Changes to a minibinder against a Streptomyces DUF7660 domain-containing protein

The target is a DUF7660 domain-containing protein from Streptomyces, or possibly one domain of it: MTTTSPHHVDSREDLAAFVRALHRSHTVEGHSWTNADLASFLEALAAWIGDADGWYRNAGRDLPANGDWSFFALALRAATIYE

The starting design is a minibinder of 74 residues: GPEEKIERLIERIDELSEEEAEERIDIELTFVYKEPSPEIREAAEEAMRKRGKSKEAMKEALERLKEVIREEEQ

The two are predicted to dock like this:
């Protein structure tokens, strides 16, 4: 089952729905997350955000200059697995 | 370190669907573009190109990336 893509998160409402889906994913399949506990999730979130220019460069996209809904959704999705 | 990250990714691919493997490669290679040598960049790009192919093709490209990283860390 495909969850909502972080690239389709374009509003506060979309982000809230994305995070609700992420919470359900943790409940149902959190055992498959590399970073299933709060401490490791937050550590990974910070690490990925610090490295995010690399992701955008790989994707051929510009790093957002300001706060960005899809950036936030992508960071949250990445934090589930990023090491 | 970076070599160990790639090694763990390769090991995990067998447990993942092709779709899951593609996403994991997309996310896990984020760090490569911080300060890549030309050789590392090329190997990482090859691994990115193998998304959409078989899991074996993805693993093979990641093995090459791992080897390039290992050689440069010596």
């Amino acid at each position: 089952m495909t969850t909502t893509s972080p690239h389709h998160v374009d509003s506060r409402e979309d982000l809230a729905a994305f995070v609700r889906a992420l919470h359900r994913s943790h409940t149902v399949e959190g055992h498959s997350w590399t970073n299933a506990d709060l401490a490791s999730f937050l550590e990974a979130l910070a690490a990925w955000i610090g490295d995010a220019d690399g992701w955008y460069r790989n994707a051929g996209r510009d790093l957002p200059a300001n706060g960005d809904w899809s950036f936030f959704a992508l960071a949250l999705r990445a934090a589930t697995i990023y090491e | 370190g970076p070599e160990e990250k790639i090694e763990r990714l390769i090991e995990r691919i067998d447990e993942l669907s092709e779709e899951e493997a593609e996403e994991r490669i997309d996310i896990e290679l984020t760090f490569v573009y911080k300060e890549p040598s030309p050789e590392i960049r090329e190997a990482a790009e090859e691994a990115m190109r193998k998304r959409g192919k078989s899991k074996e093709a993805m693993k093979e490209a990641l093995e090459r990336l791992k080897e390039v990283i290992r050689e440069e860390e010596q």

The site on the target is mostly helical. It offers aromatic side chains (W48, W55, Y82), aliphatic ones (A59, A78, I81) and glycines (G50, G54), along with acidic D51, D53 and E83, basic R57 and R77, and polar S32, T34 and N58. Of these, T34, Y82 and E83 lie in loops. The starting binder lays helix 2 across the site, while helix 1 meets target E83.

Every structure and binding outcome here comes from computation, not experiment. Each mutant is made from the best design so far and compared with it, and changes always refer to binder residues.

1. Problem: What is the predicted binding outcome of K5M in helix 1 together with K34R in helix 2? Solution: No meaningful shift, so neither is kept. M5 rests against target E83 as the lysine does, and R34 retains the salt bridge to target D51, suggesting that each can fill the old role. Elsewhere the binder trades contacts, gaining hydrogen bonds to target S32 and N58 and losing those to W55 and R57.

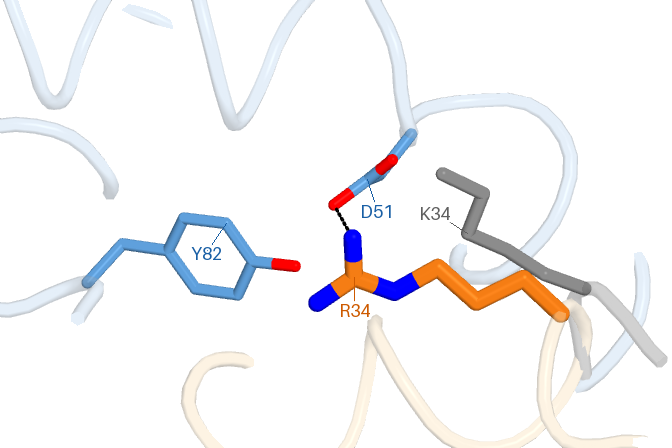
Close-up of K34R, with the old side chain gray, the new one orange, and target D51 and Y82 blue. The close-ups each come from a single predicted structure, whose polar contacts are dashed; the description keeps to bonds found in a majority of the models.

2. Problem: What is the net effect on binding when helix 1 takes the change R8E? Solution: A predicted net loss, and R8 stays. The arginine forms a salt bridge with target E83, so glutamate probably turns attraction into repulsion. The mutant cannot be placed reliably on the target, which leaves its contacts unknown.

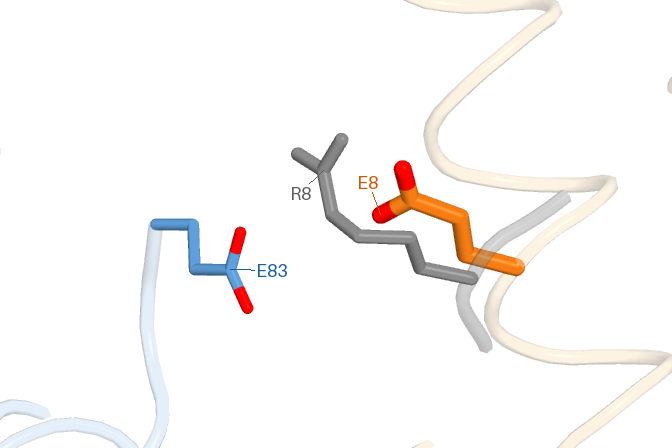
The R8E change beside target E83.

3. Problem: At a best estimate, does E28A in helix 2 strengthen, weaken or preserve binding? Solution: It preserves binding, by this prediction, and is not adopted. Binder E28 sits near the like charge of target E83, whereas alanine only grazes target Y82. Removing the charge brings no clear benefit, so the apparent repulsion may cost little.

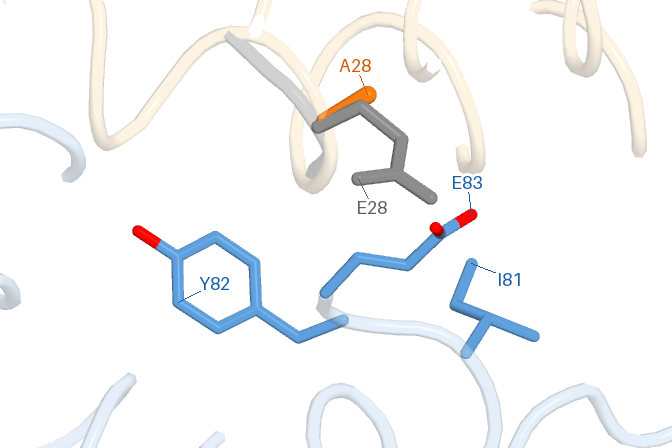
E28A with target I81, Y82 and E83.

4. Problem: Does D26M in helix 2 hurt or help binding? Solution: It is predicted to help greatly, and this mutant becomes the best design so far. Aspartate touches target W55 and hydrogen-bonds to it. Methionine gives up that bond but lies across target W55, N58 and A59, and the backbone of binder L29 gains a hydrogen bond to target N58. A long, flexible, nonpolar side chain probably covers this patch better than a short, charged one that prefers water.

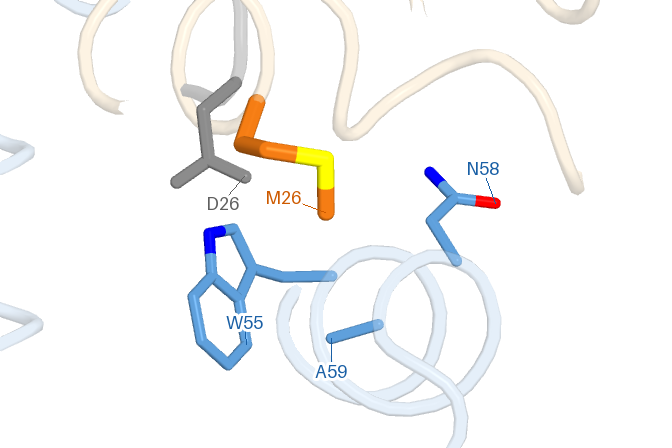
D26M with target W55, N58 and A59.

5. Problem: Is E28N in helix 2 bad news for binding? Solution: Yes, very bad news in the prediction, so E28 stays. Asparagine removes the like charge near target E83, hydrogen-bonds to the backbone of target I81 and E83, and leans on Y82. Binder Y33 loses its packing against target R57, but these mostly favorable-looking contacts do not explain so large a drop.

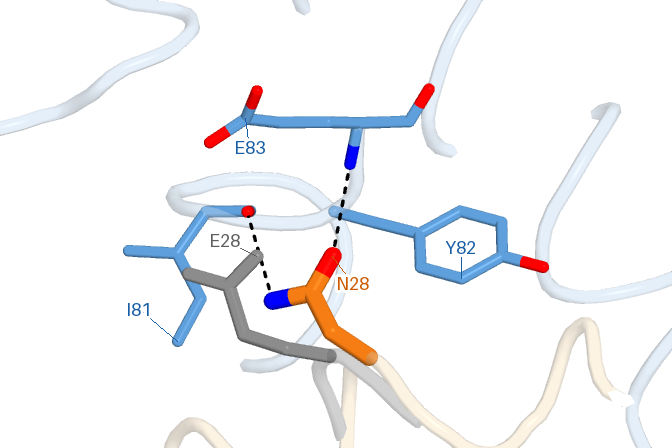
E28N beside target I81, Y82 and E83.

6. Problem: Is binding impaired by Y33S in helix 2? Solution: No, predicted binding is preserved, though the change is not carried forward. Serine keeps the hydrogen bond to target R57 but loses the ring's packing against target G54 and R57. Binder M26 also leaves target W55, while binder K5 gains a hydrogen bond to the target's E83 backbone. The ring appears dispensable here.

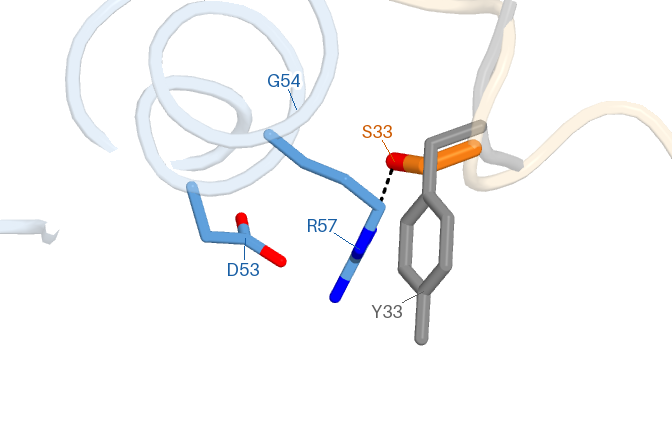
Y33S with target D53, G54 and R57.

7. Problem: What is the binding outcome of R51L, in a binder loop? Solution: A predicted reduction, so R51 is retained. Arginine just brushes target N58, and leucine makes no lasting contact. Elsewhere, binder K34 gains packing against target D51 but loses its bonds to target G50 and D53, and binder R41 approaches the like charge of target R57. The cost may therefore be indirect.

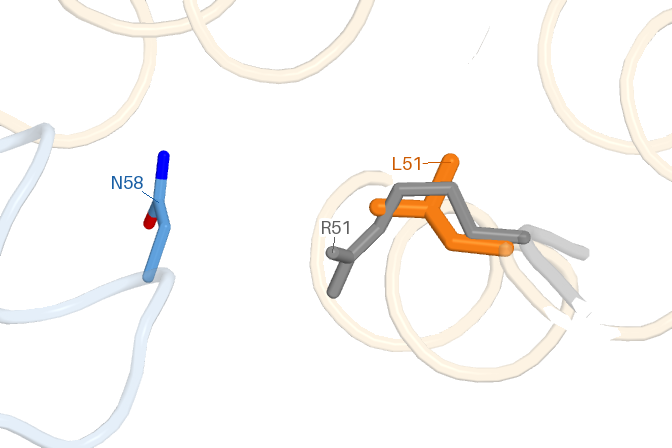
R51L near target N58.

8. Problem: What is the net effect of making T30S and F31W together in helix 2? Solution: A net gain in predicted binding, and both join the best design so far. Serine keeps threonine's hydrogen bond to target W48 and its contact with D51, while shedding packing against W48, W55 and Y82. Tryptophan settles against target Y82, which phenylalanine scarcely reaches. Binder K5 and Y33 also gain hydrogen bonds as L29 loses one. A broader ring beside a smaller hydroxyl-bearing residue may fit better, but neither change is tested alone.

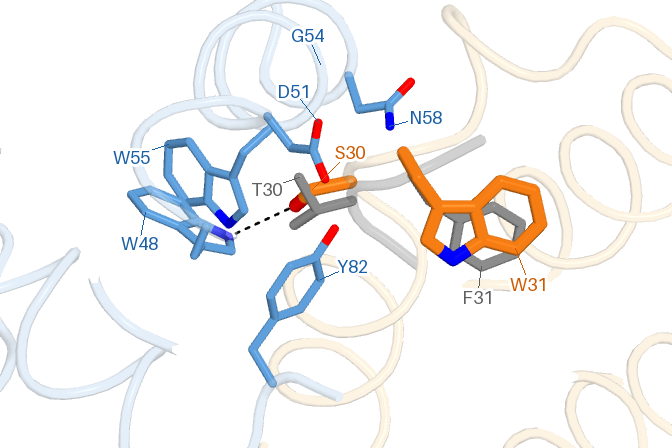
T30S and F31W among target residues including W48, D51, W55 and Y82.

9. Problem: Should I27E in helix 2 be expected to strengthen, weaken or preserve binding? Solution: It weakens binding sharply, by this prediction, and I27 stays. Isoleucine nestles against target A78, I81 and Y82. Glutamate keeps A78, reaches target L74 and forms a salt bridge with target R77, but loses I81 and Y82. The new contacts probably cannot repay the cost of putting a charge in a hydrophobic patch.

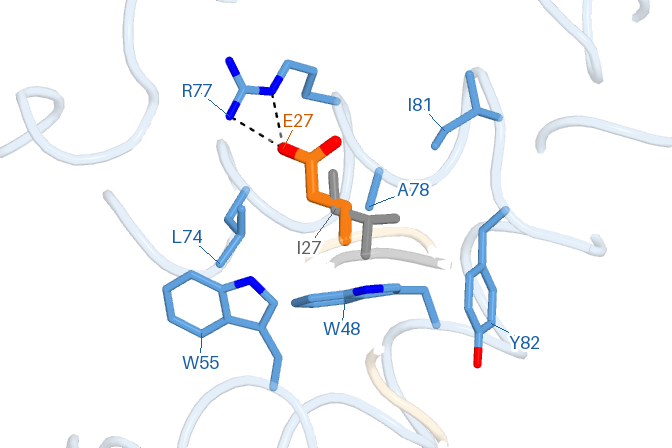
I27E among target residues including L74, R77, A78, I81 and Y82.

10. Problem: Does E28L in helix 2 help or hurt binding? Solution: Neither, as modelled, and it is not kept. Leucine replaces the like-charge approach to target E83 with packing against target Y82. As with alanine, a nonpolar residue seems acceptable here without offering an advantage.

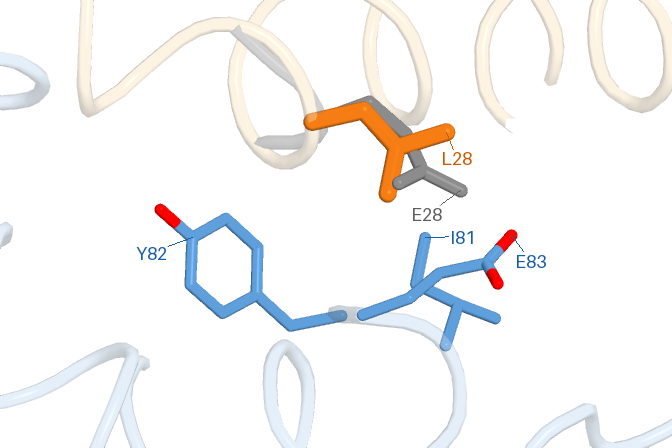
E28L with target I81, Y82 and E83.

11. Problem: Is the helix 2 pair E28K and S30Y bad news for binding? Solution: Yes, predicted binding falls steeply, and both are dropped. Lysine could in principle attract target E83, while tyrosine replaces the small serine that hydrogen-bonds to target W48. No dependable bound arrangement emerges, and this mutant alone cannot show which change is responsible.

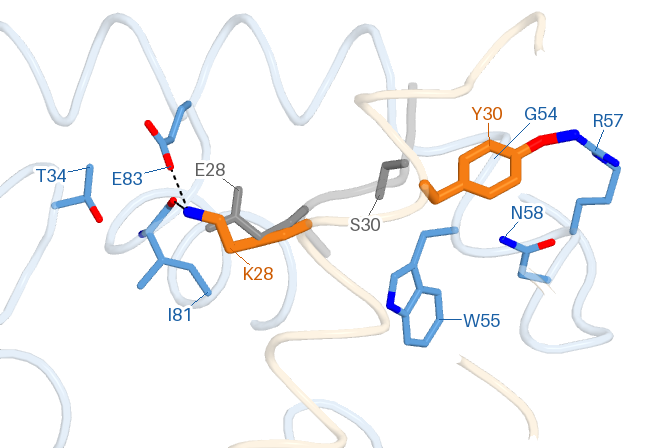
E28K and S30Y with target residues including G54, W55, I81 and E83.

12. Problem: Is binding impaired by S30Y alone? Solution: Yes, severely impaired in the prediction, so S30 stays. Serine sits against target D51 and bonds to target W48; with tyrosine, the binder's placement is again uncertain. A space that accepts serine or threonine is probably too tight for an aromatic ring. This change could account for the previous loss without any contribution from E28K.

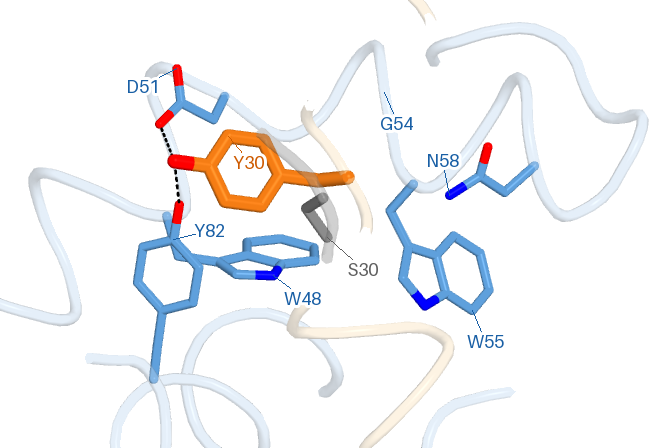
S30Y among target residues including W48, D51, W55 and Y82.

13. Problem: What is the binding outcome of M26V in helix 2? Solution: A reduction in computed binding, and M26 is retained. Valine still touches target W55 but no longer reaches N58 or A59, although binder S30 picks up packing against target W55 and Y82. Both residues are nonpolar, so methionine's advantage plausibly lies in its reach.

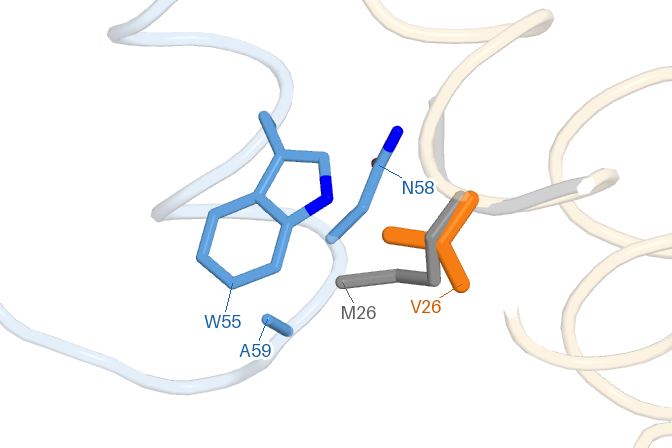
M26V beside target W55, N58 and A59.

14. Problem: What is the net effect on binding of R24K in helix 2? Solution: A large predicted loss, so R24 stays. Both side chains are positive and both lie against target I81. The contacts do not explain the result, which shows that a conservative change need not have a small effect.

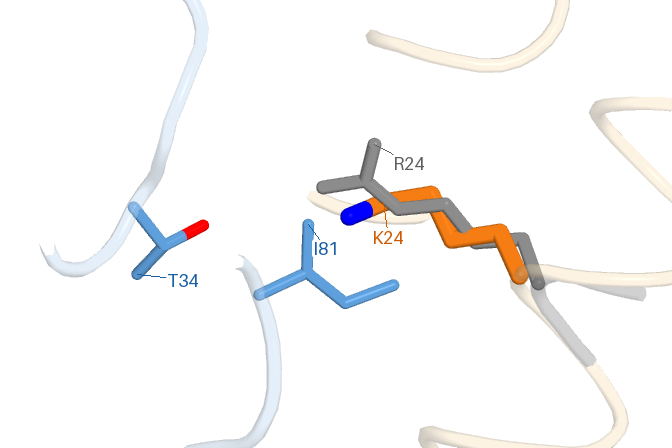
R24K with target T34 and I81.

15. Problem: At a best estimate, does R8L in helix 1 strengthen, weaken or preserve binding? Solution: It weakens binding, by this computed estimate, and is discarded. Leucine loses the salt bridge to target E83 and finds no stable contact in its place. Since acidic and nonpolar replacements both fare worse, the charge pair itself probably contributes.

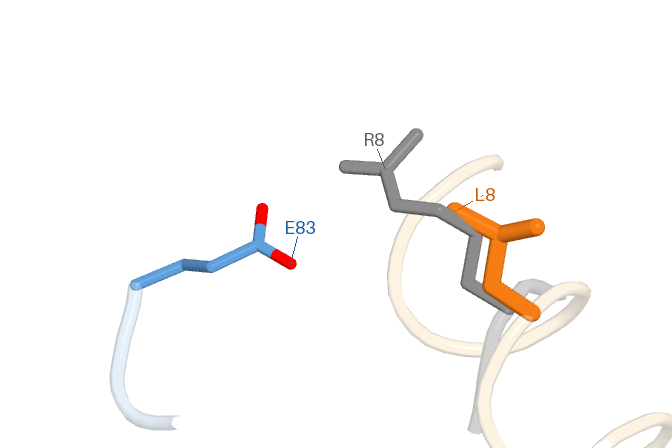
R8L near target E83.

16. Problem: Does combining R24K with E28D in helix 2 hurt or help binding? Solution: It is predicted to hurt, and neither is kept. K24 still touches target I81 and adds a hydrogen bond to its backbone and a salt bridge to target E83. D28 remains near that same acid, and binder W31 loses its packing against target Y82. The loss is smaller than for R24K alone, perhaps because the shorter aspartate lets lysine reach new partners.

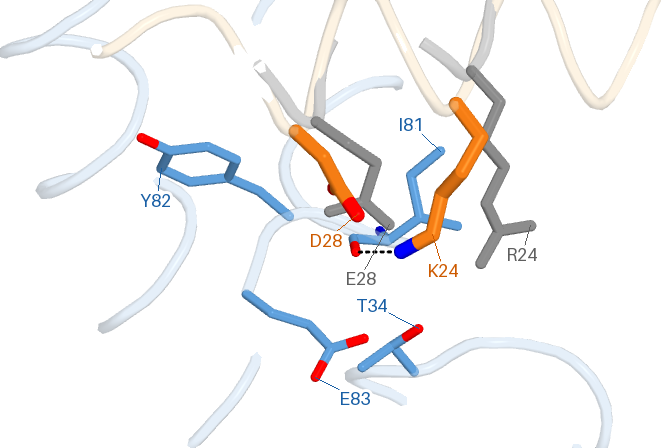
R24K and E28D with target T34, I81, Y82 and E83.

17. Problem: Is M48L in helix 3 bad news for binding? Solution: No, it is good news for predicted binding, and this mutant becomes the best design so far. Methionine and leucine both rest against target N58, so the contacts leave the gain unexplained. The less flexible leucine may fit more snugly or steady the helix.

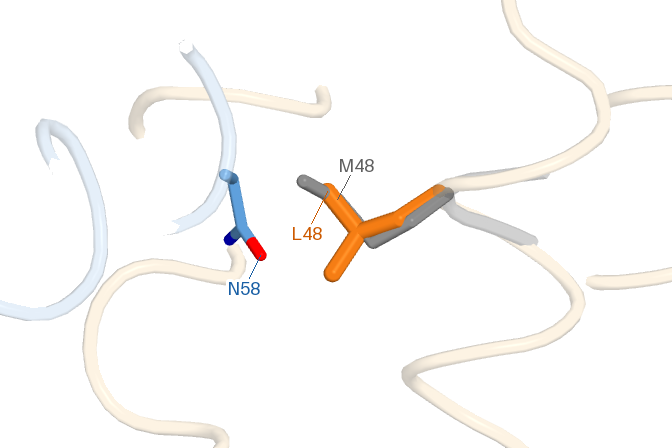
M48L beside target N58.

18. Problem: Is binding impaired by R24Y in helix 2? Solution: No, modelled binding is preserved, and the best design so far keeps R24. Tyrosine maintains the packing against target I81 but loses the hydrogen bond that arginine makes to target T34 in this design. Binder E28 and R51 gain hydrogen bonds to the target backbone at E83 and N58, respectively, which may compensate. With tyrosine tolerated and lysine not, a broad, flat group may matter more than positive charge.

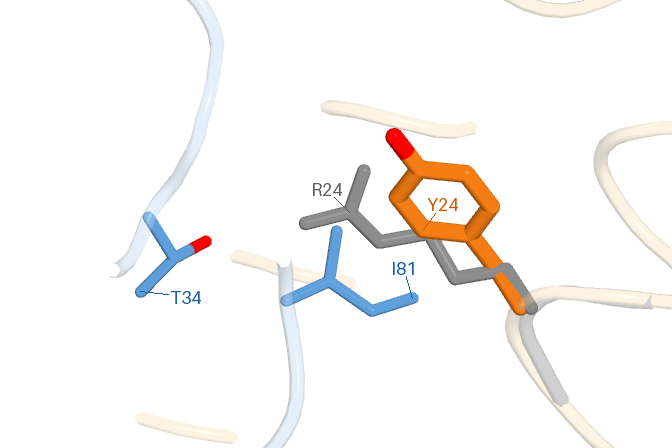
R24Y with target T34 and I81.

The best design overall carries D26M, T30S, F31W and M48L. It is predicted to bind far better than the starting design, and its interface is modelled with confidence.

Its sequence is: GPEEKIERLIERIDELSEEEAEERIMIELSWVYKEPSPEIREAAEEALRKRGKSKEAMKEALERLKEVIREEEQ

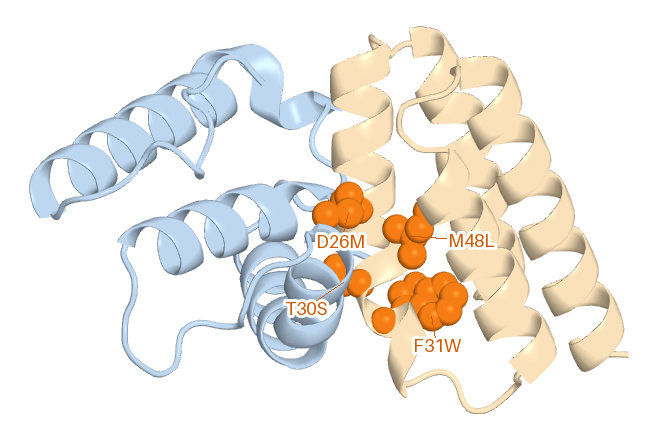
The whole final complex, with the target pale blue, the binder pale orange, and side chains that differ from the start as orange spheres.

Against this target, the predictions favor a nonpolar center on binder helix 2: a long side chain such as methionine at 26 to span target W55, N58 and A59, and isoleucine at 27 against target A78, I81 and Y82. They favor serine at 30, bonded to target W48, paired with tryptophan at 31 against target Y82. Binder position 24 suits arginine or tyrosine over target I81. Beyond helix 2, they favor arginine at 8 to pair with target E83, leucine at 48 against target N58, and arginine over leucine at loop position 51. Salt bridges from binder E23 to target R77 and from binder K34 to target D51 and D53 round out the modelled interface, though no mutant isolates their worth.

The predictions disfavor an acid at binder position 27, a bulky ring at 30, a short side chain at 26, lysine at 24, and glutamate or leucine at 8. They leave more freedom at 33, which accepts serine, and at 28, which accepts alanine or leucine but not asparagine.